Engineer: The target is bacterial uridine kinase, and the binder is a 91-residue minibinder.

Target sequence: MTGRGAVPSAAGTPPLVIGVAGGTGSGKTSVARAIHEALSLDAVLIDMDAYYRDLAHLPIEERARVNFDHPSAFDLELMVAHLDRLRARQPIEKPTYDYARHTRAAEVVRIEPREVVLVEGILLFTDAALRARLDIKVFVDVADDVRFIRRLRRDVAKRGRTLDTVVEQYLATVRPMHLEFVEPSKRWADVILPEGKENRVGVEMVLARVLMGLAERRAGGGRPPPPGRPPIDAAPGGPYPPRLTEGE

Starting binder: GREKRRQLREAYQMTVRAIIRGDDAALRRRLERLEEVLELFRDSDDPDEKEARRAGIRFYRNSVRYLGGPTLEVPIDLGRAIFRFYLALKR

Computed backbone of the complex, before any changes:
């Protein structure tokens, strides 16, 4: 095994960072998870929700009044710092969040750097410093009524919320902040993905863009390739002929 | 069934890792292993295993094309093959 000296991109180029945004209930987390799982061992997924500011100094009643749908609710400085560490191939201690208590949990998760970093969050594209750290920006775009229905089902079934509290929060902060911050941030997307996880072709195209991004970094390193670099086809038919035929 | 399915998921994962890292020597080795594991499914009667083998063969062939050098359409074909194989393996 001599791979230590032969790893082509680890020494010379930063990881590829993909951002996945979309309104609450859009399926952005499912899209990000599917991409992460398909890329498997050399990809990591970072959730922006983990970066809500620590509110442990406030009583629970005051935490409940915080507008969690506004960009100021997030510790953006920490998130940017962590992305910079991962881009420098350094590990991070990612925070975790206690949704029931509306504050940062005590536990952190050590995240090792990987060749692909996926980041997902509703407000991911609203901040210029975050955007500058994203190589590919995907916005999952789903109709408002579908997003509300999905959020309601999730919050009631999986997060212990009542129907009334979900509706009240949605009307008071979620929808107004979506209209003010989330929807306009779509303008920064490189790719708009309708219908979320059900759009299999869309997910396939995002994976294709990731593969292209990895290949571009290796070929150019941010510079034109040198003249006279042997074309890939200069060594066609390497020592591995296809052994399998495609099934029809 | 369960052991060869585990081997197929592992072969998939290791092949994707080699692709992501751009490690051509590792990718050649992983493709040889993937081919061996896919052969274990040649005569399966299980519809899910048949689908996984079909998706795996497409993934294999597009990974070979990717190793041979990118043309404009190879990342599209490979991205499709990755996702469809992943979905088939999830079953």
């Amino acid at each position: 095994m001599t791979g230590r000296g032969a790893v082509p991109s680890a020494a010379g180029t930063p990881p590829l960072v993909i951002g996945v945004a979309g309104g609450t209930g859009s399926g952005k987390t499912s899209v990000a998870r599917a991409i992460h799982e398909a890329l498997s061992l050399d990809a990591v997924l970072i959730d922006m929700d983990a970066y809500y500011r620590d509110l442990a100094h406030l009583p629970i009643e005051e935490r409940a009044r915080v507008n969690f749908d506004h960009p100021s609710a997030f510790d953006l400085e920490l998130m940017v710092a962590h992305l910079d560490r991962l881009r420098a191939r350094q590990p991070i201690e990612k925070p975790t969040y206690d949704y029931a208590r509306h504050t940062r949990a005590a536990e952190v998760v050590r995240i090792e750097p990987r060749e692909v970093v996926l980041v997902e969050g509703i407000l991911l594209f609203t901040d210029a410093a975050l955007r500058a750290r994203l190589d590919i920006k995907v916005f999952v775009d789903v109709a408002d009524d579908v997003r509300f229905i999905r959020r309601l089902r999730r919050d009631v079934a999986k997060r212990g919320r009542t129907l009334d509290t979900v509706v009240e929060q949605y009307l008071a902060t979620v929808r107004p902040m979506h209209l003010e911050f989330v929807e306009p941030s779509k303008r920064w997307a490189d790719v708009i993905l309708p219908e979320g996880k059900e759009n299999r072709v869309g997910v396939e195209m995002v994976l294709a863009r990731v593969l292209m991004g990895l290949a571009e970094r290796r070929a150019g390193g941010g510079r034109p390739p040198p003249p006279g670099r042997p074309p890939i086809d200069a060594a066609p038919g390497g020592p591995y002929p296809p052994r399998l035929t495609e099934g029809e | 069934g369960r052991e060869k399915r585990r081997q197929l998921r592992e072969a998939y994962q290791m092949t994707v890792r080699a692709i992501i890292r751009g490690d051509d020597a590792a990718l050649r080795r992983r493709l040889e292993r993937l081919e061996e594991v896919l052969e274990l499914f040649r005569d399966s009667d299980d519809p899910d295993e048949k689908e996984a083998r079909r998706a795996g063969i497409r993934f294999y062939r597009n990974s070979v094309r990717y190793l041979g050098g990118p043309t404009l359409e190879v990342p599209i074909d490979l991205g499709r093959a990755i996702f469809r194989f992943y979905l088939a393996l999830k079953r």

Where do they meet?

Analyst: Mainly at the kinase's helix and loop spanning A34 to D42, and its helical stretch from R200 to R218. Binder helices 1 and 4 face this site. All structures and outcomes here come from a structural model, so they are plausible predictions that no measurement has confirmed.

Engineer: What does L67->I/P75->R/Y86->H do, in helices 3 and 4?

Analyst: Computed binding goes down sharply. In the parent sequence, L67 rests on target Y240, P75 on target M212, and Y86 on target E37 and A38, with a hydrogen bond to that glutamate. The candidate cannot be placed reliably, and no single edit can be blamed.

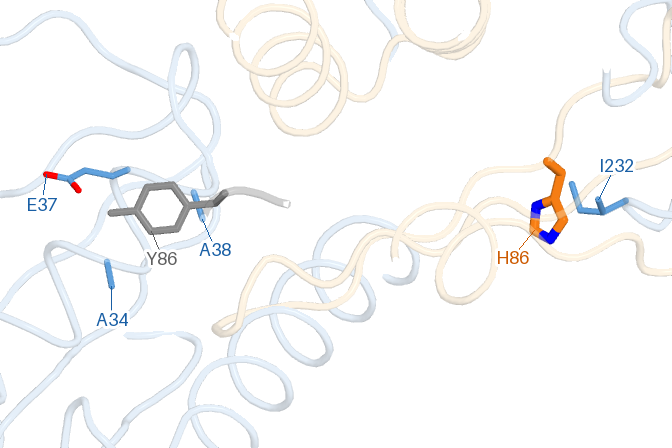
Y86->H overlaid on the earlier pose near target A34, E37 and A38, with the old side chain gray, the new orange and target residues blue. Dashes in these pictures mark polar contacts in a single prediction; only those that persist from model to model count as bonds in the text.

Engineer: And E35->R, in helix 2?

Analyst: Predicted affinity is about unchanged. E35 lies against target R243 and L244, while arginine finds no lasting partner. Binder I19 gains a backbone hydrogen bond to target R218, which may compensate. The edit is not kept.

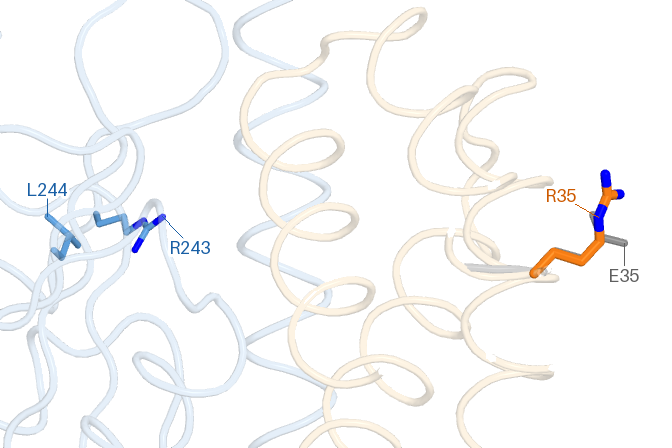
E35->R beside target R243 and L244.

Engineer: What about Y12->L, in helix 1?

Analyst: A large predicted loss. Y12 hydrogen-bonds to the backbone of target A38. Leucine has neither the ring nor the hydroxyl, which may be why no dependable pose emerges.

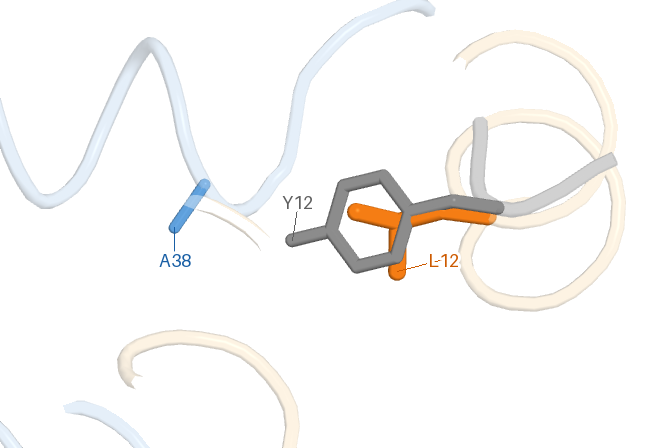
Y12->L overlaid on the earlier pose near target A38.

Engineer: Next door, Q13->V?

Analyst: Predicted affinity decreases steeply. Q13 hydrogen-bonds to target S40 and lies against it and target L41; with valine, the binder's placement is uncertain. A short, branched side chain may reach this loop poorly, and it is less suited to a helix.

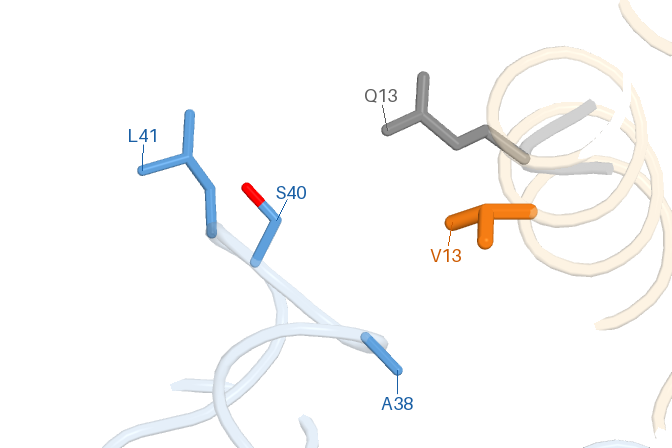
Q13->V with target A38, S40 and L41.

Engineer: How does P75->Q fare, in helix 4?

Analyst: Computed binding goes up. Proline contacts only target M212, whereas glutamine also reaches target L211, and binder Y86 picks up target A34. The longer side chain probably covers this hydrophobic patch better. This becomes the parent sequence.

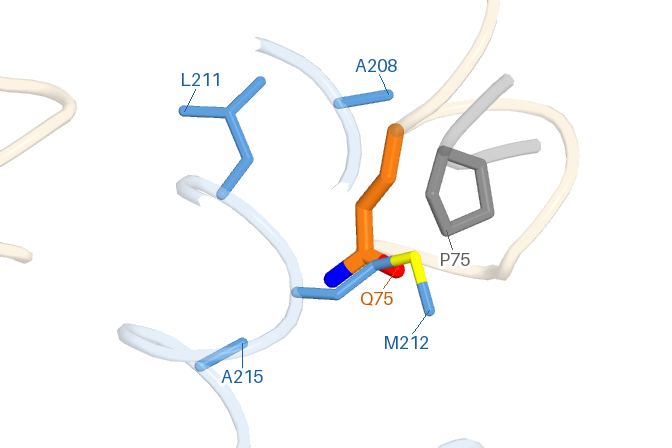
P75->Q with target A208, L211, M212 and A215.

Engineer: What comes of R17->K/R21->D/F83->R?

Analyst: It is far inferior by the score, with no reliable pose. In helix 1, R17 touches target L41 and D42, and R21 forms a salt bridge with the latter. In helix 4, F83 nestles among target R200, V203, E204 and L207. Aspartate could repel target D42, and arginine could sit badly in that partly nonpolar patch, but the effects are not separated.

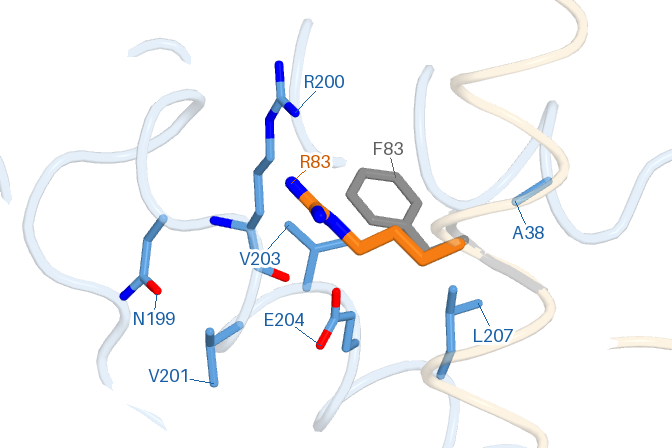
F83->R overlaid on the earlier pose near target R200, V203, E204 and L207.

Engineer: And Q13->K/L72->P, in helices 1 and 4?

Analyst: A predicted gain, so both edits carry forward. K13 keeps target L41 but gives up the hydrogen bond to target S40, which thus appears dispensable. P72 only grazes target M212, where leucine rested, while binder I76 gains target A208 and M212, and Y86 loses target A34. Helix 4 may seat better, though neither edit can take sole credit.

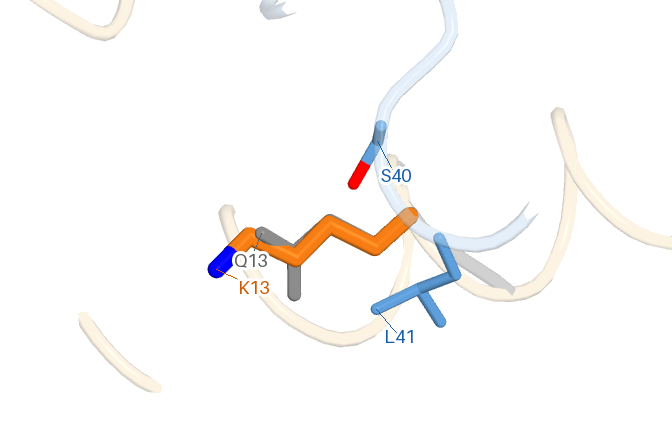
Q13->K near target S40 and L41, with the old binder overlaid on the new pose.

Engineer: Then K13->R/I57->T?

Analyst: Computed binding holds about level. R13 touches target S40 as well as L41, and binder Y86 regains target A34. Position 57, in helix 3, has no persistent contact either way. The two long cations seem interchangeable, and the parent sequence stays.

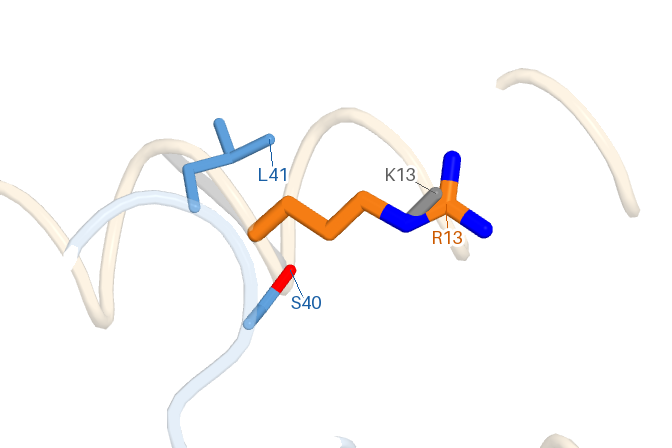
K13->R with target S40 and L41.

Engineer: What about R17->K/E35->D?

Analyst: Predicted affinity decreases. K17 still lies on target L41 but lacks the salt bridge that R17 makes to target D42 in the parent sequence. Neither acid at binder position 35 has a steady partner, so the lost bridge is the likelier cause.

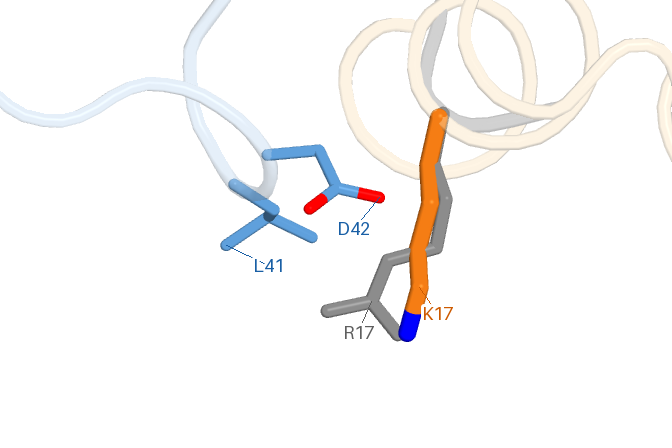
R17->K with target L41 and D42.

Engineer: And R21->Y, a turn further along helix 1?

Analyst: Computed binding goes down a long way. Tyrosine hydrogen-bonds to target D42 and touches target E115, but the salt bridge disappears and the binder shifts. K13 and R17 leave target L41, and I20 leaves target D42. New contacts with target S40 and A34 apparently cannot replace the anchoring charge pair.

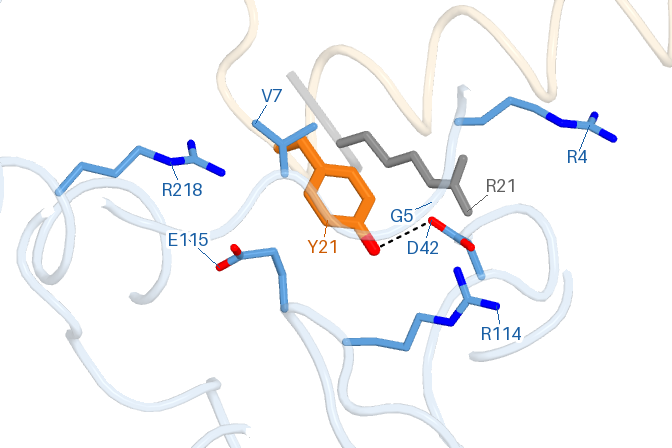
R21->Y with target V7, D42, E115 and R218.

Engineer: How about P70->Q, in the loop before helix 4?

Analyst: No real change by the score, and it is not retained. Proline has no regular contact, and glutamine merely brushes target A215 and R218, probably too lightly to matter.

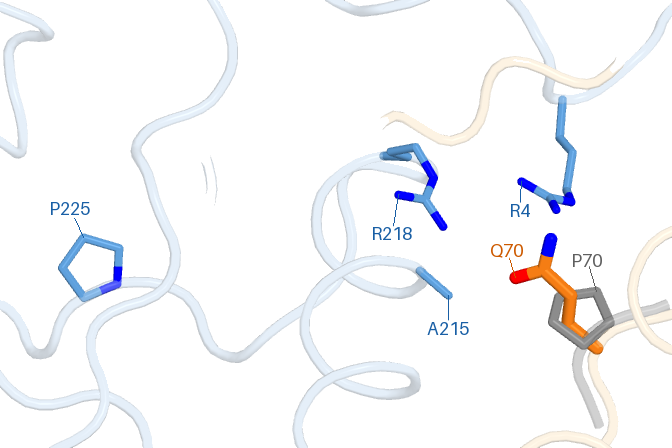
P70->Q near target A215, R218 and P225.

Engineer: What does K13->Q/T71->N/Q75->F give?

Analyst: Roughly equal predicted affinity, so the parent sequence stands. F75 adds target A215 to L211 and M212, and Q13 adds target S40. However, loop residue 71 loses its faint touch on target P226, and binder I76 loses target A208 and M212. These changes may cancel.

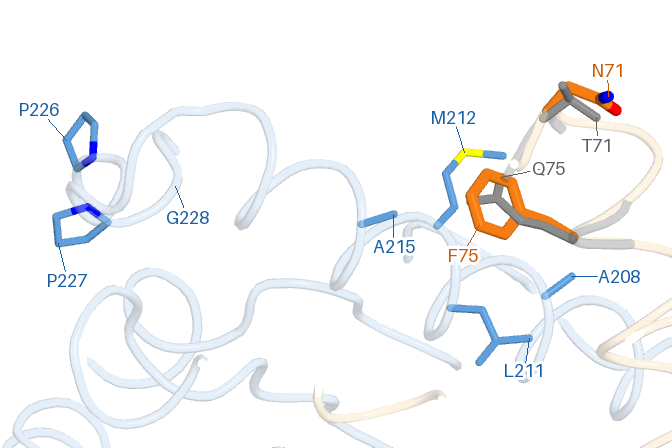
Q75->F and T71->N with target L211, M212, A215 and P226.

Engineer: And E32->R, in helix 2?

Analyst: Computed binding stays about the same. Neither side chain engages the kinase steadily, which plausibly explains why reversing the charge does so little. It is left out.

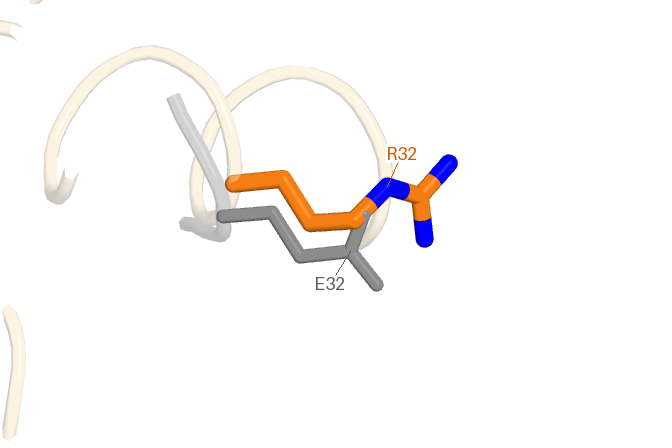
E32->R, with no target residue near enough to draw.

Engineer: What about A55->E/P70->Q/Q75->F?

Analyst: Predicted affinity increases, and all three enter the parent sequence. F75 spreads over target L211, M212 and A215, a nonpolar surface suited to its ring, while I76 again loses target A208 and M212. Q70 skims target A215, and position 55 in helix 3 has no stable contact before or after. Two of these edits appeared in neutral candidates, so the contacts do not explain the gain.

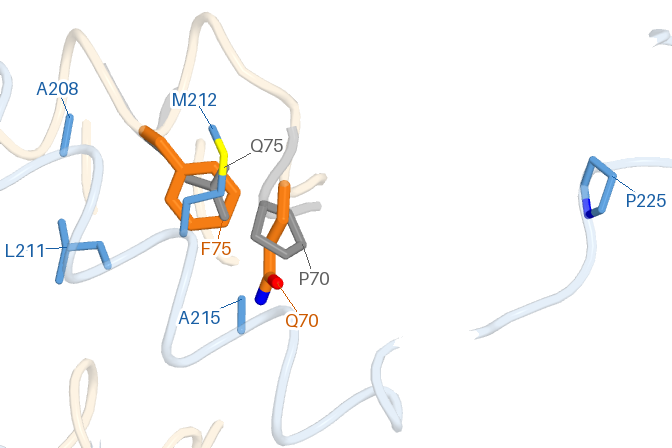
Q75->F and P70->Q with target L211, M212, A215 and P225.

Engineer: How does Y12->F/D23->N compare?

Analyst: It is inferior by the score. Without the hydroxyl, F12 loses the hydrogen bond to the backbone of target A38 and scarcely reaches that residue. Binder loop position 23 has no lasting contact in either form. Together with the leucine result, this suggests the hydroxyl matters.

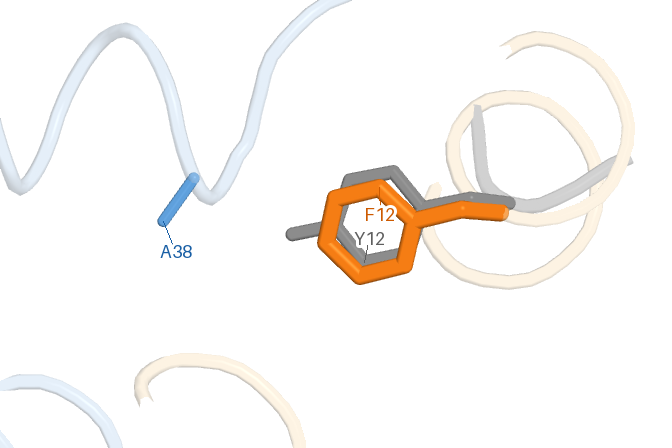
Y12->F beside target A38.

Engineer: And R17->L/L78->K?

Analyst: A heavy predicted loss, leaving no trustworthy pose. R17 lies on target L41, and L78, in helix 4, on target L211. Lysine would bring charge against a hydrophobic surface, while leucine removes a positive charge near target D42. Either could be responsible.

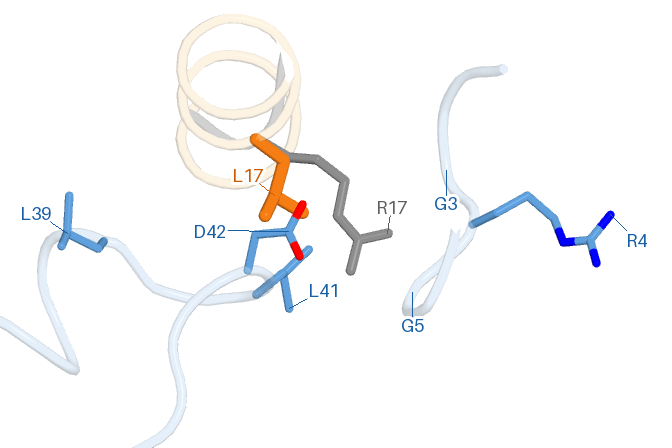
R17->L overlaid on the earlier pose near target L39, L41 and D42.

Engineer: Which candidate is best overall?

Analyst: The one carrying Q13->K/A55->E/P70->Q/L72->P/P75->F. It is far superior to the start by the score, and its interface is predicted with confidence.

Final binder: GREKRRQLREAYKMTVRAIIRGDDAALRRRLERLEEVLELFRDSDDPDEKEARREGIRFYRNSVRYLGGQTPEVFIDLGRAIFRFYLALKR

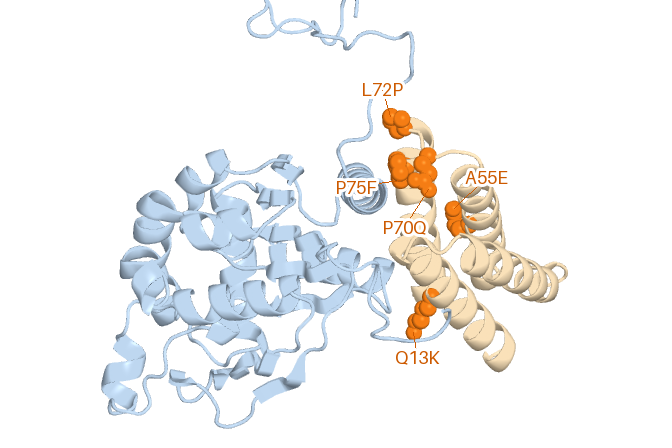
The final complex, with the target pale blue, the binder pale orange and side chains that differ from the start as orange spheres.

Engineer: So what does this target want from a binder?

Analyst: On binder helix 1, the predictions favor tyrosine at 12 for the backbone of target A38, a long polar side chain at 13 for target S40 and L41, and arginines at 17 and 21 near target L41 and D42. On helix 4, they favor glutamine or, in the best combination, phenylalanine at 75 over target L211 and M212. They also favor keeping hydrophobic L78 and F83 against the same kinase helix, and Y86 at target E37, though these three change only alongside other edits. Binder V16 and I20 on target L39, and K90 paired with target E37, contribute contacts but are untested.

The predictions argue against valine at 13, losing the hydroxyl at 12 or the positive charge at 21, and probably against putting charges on the hydrophobic face of helix 4.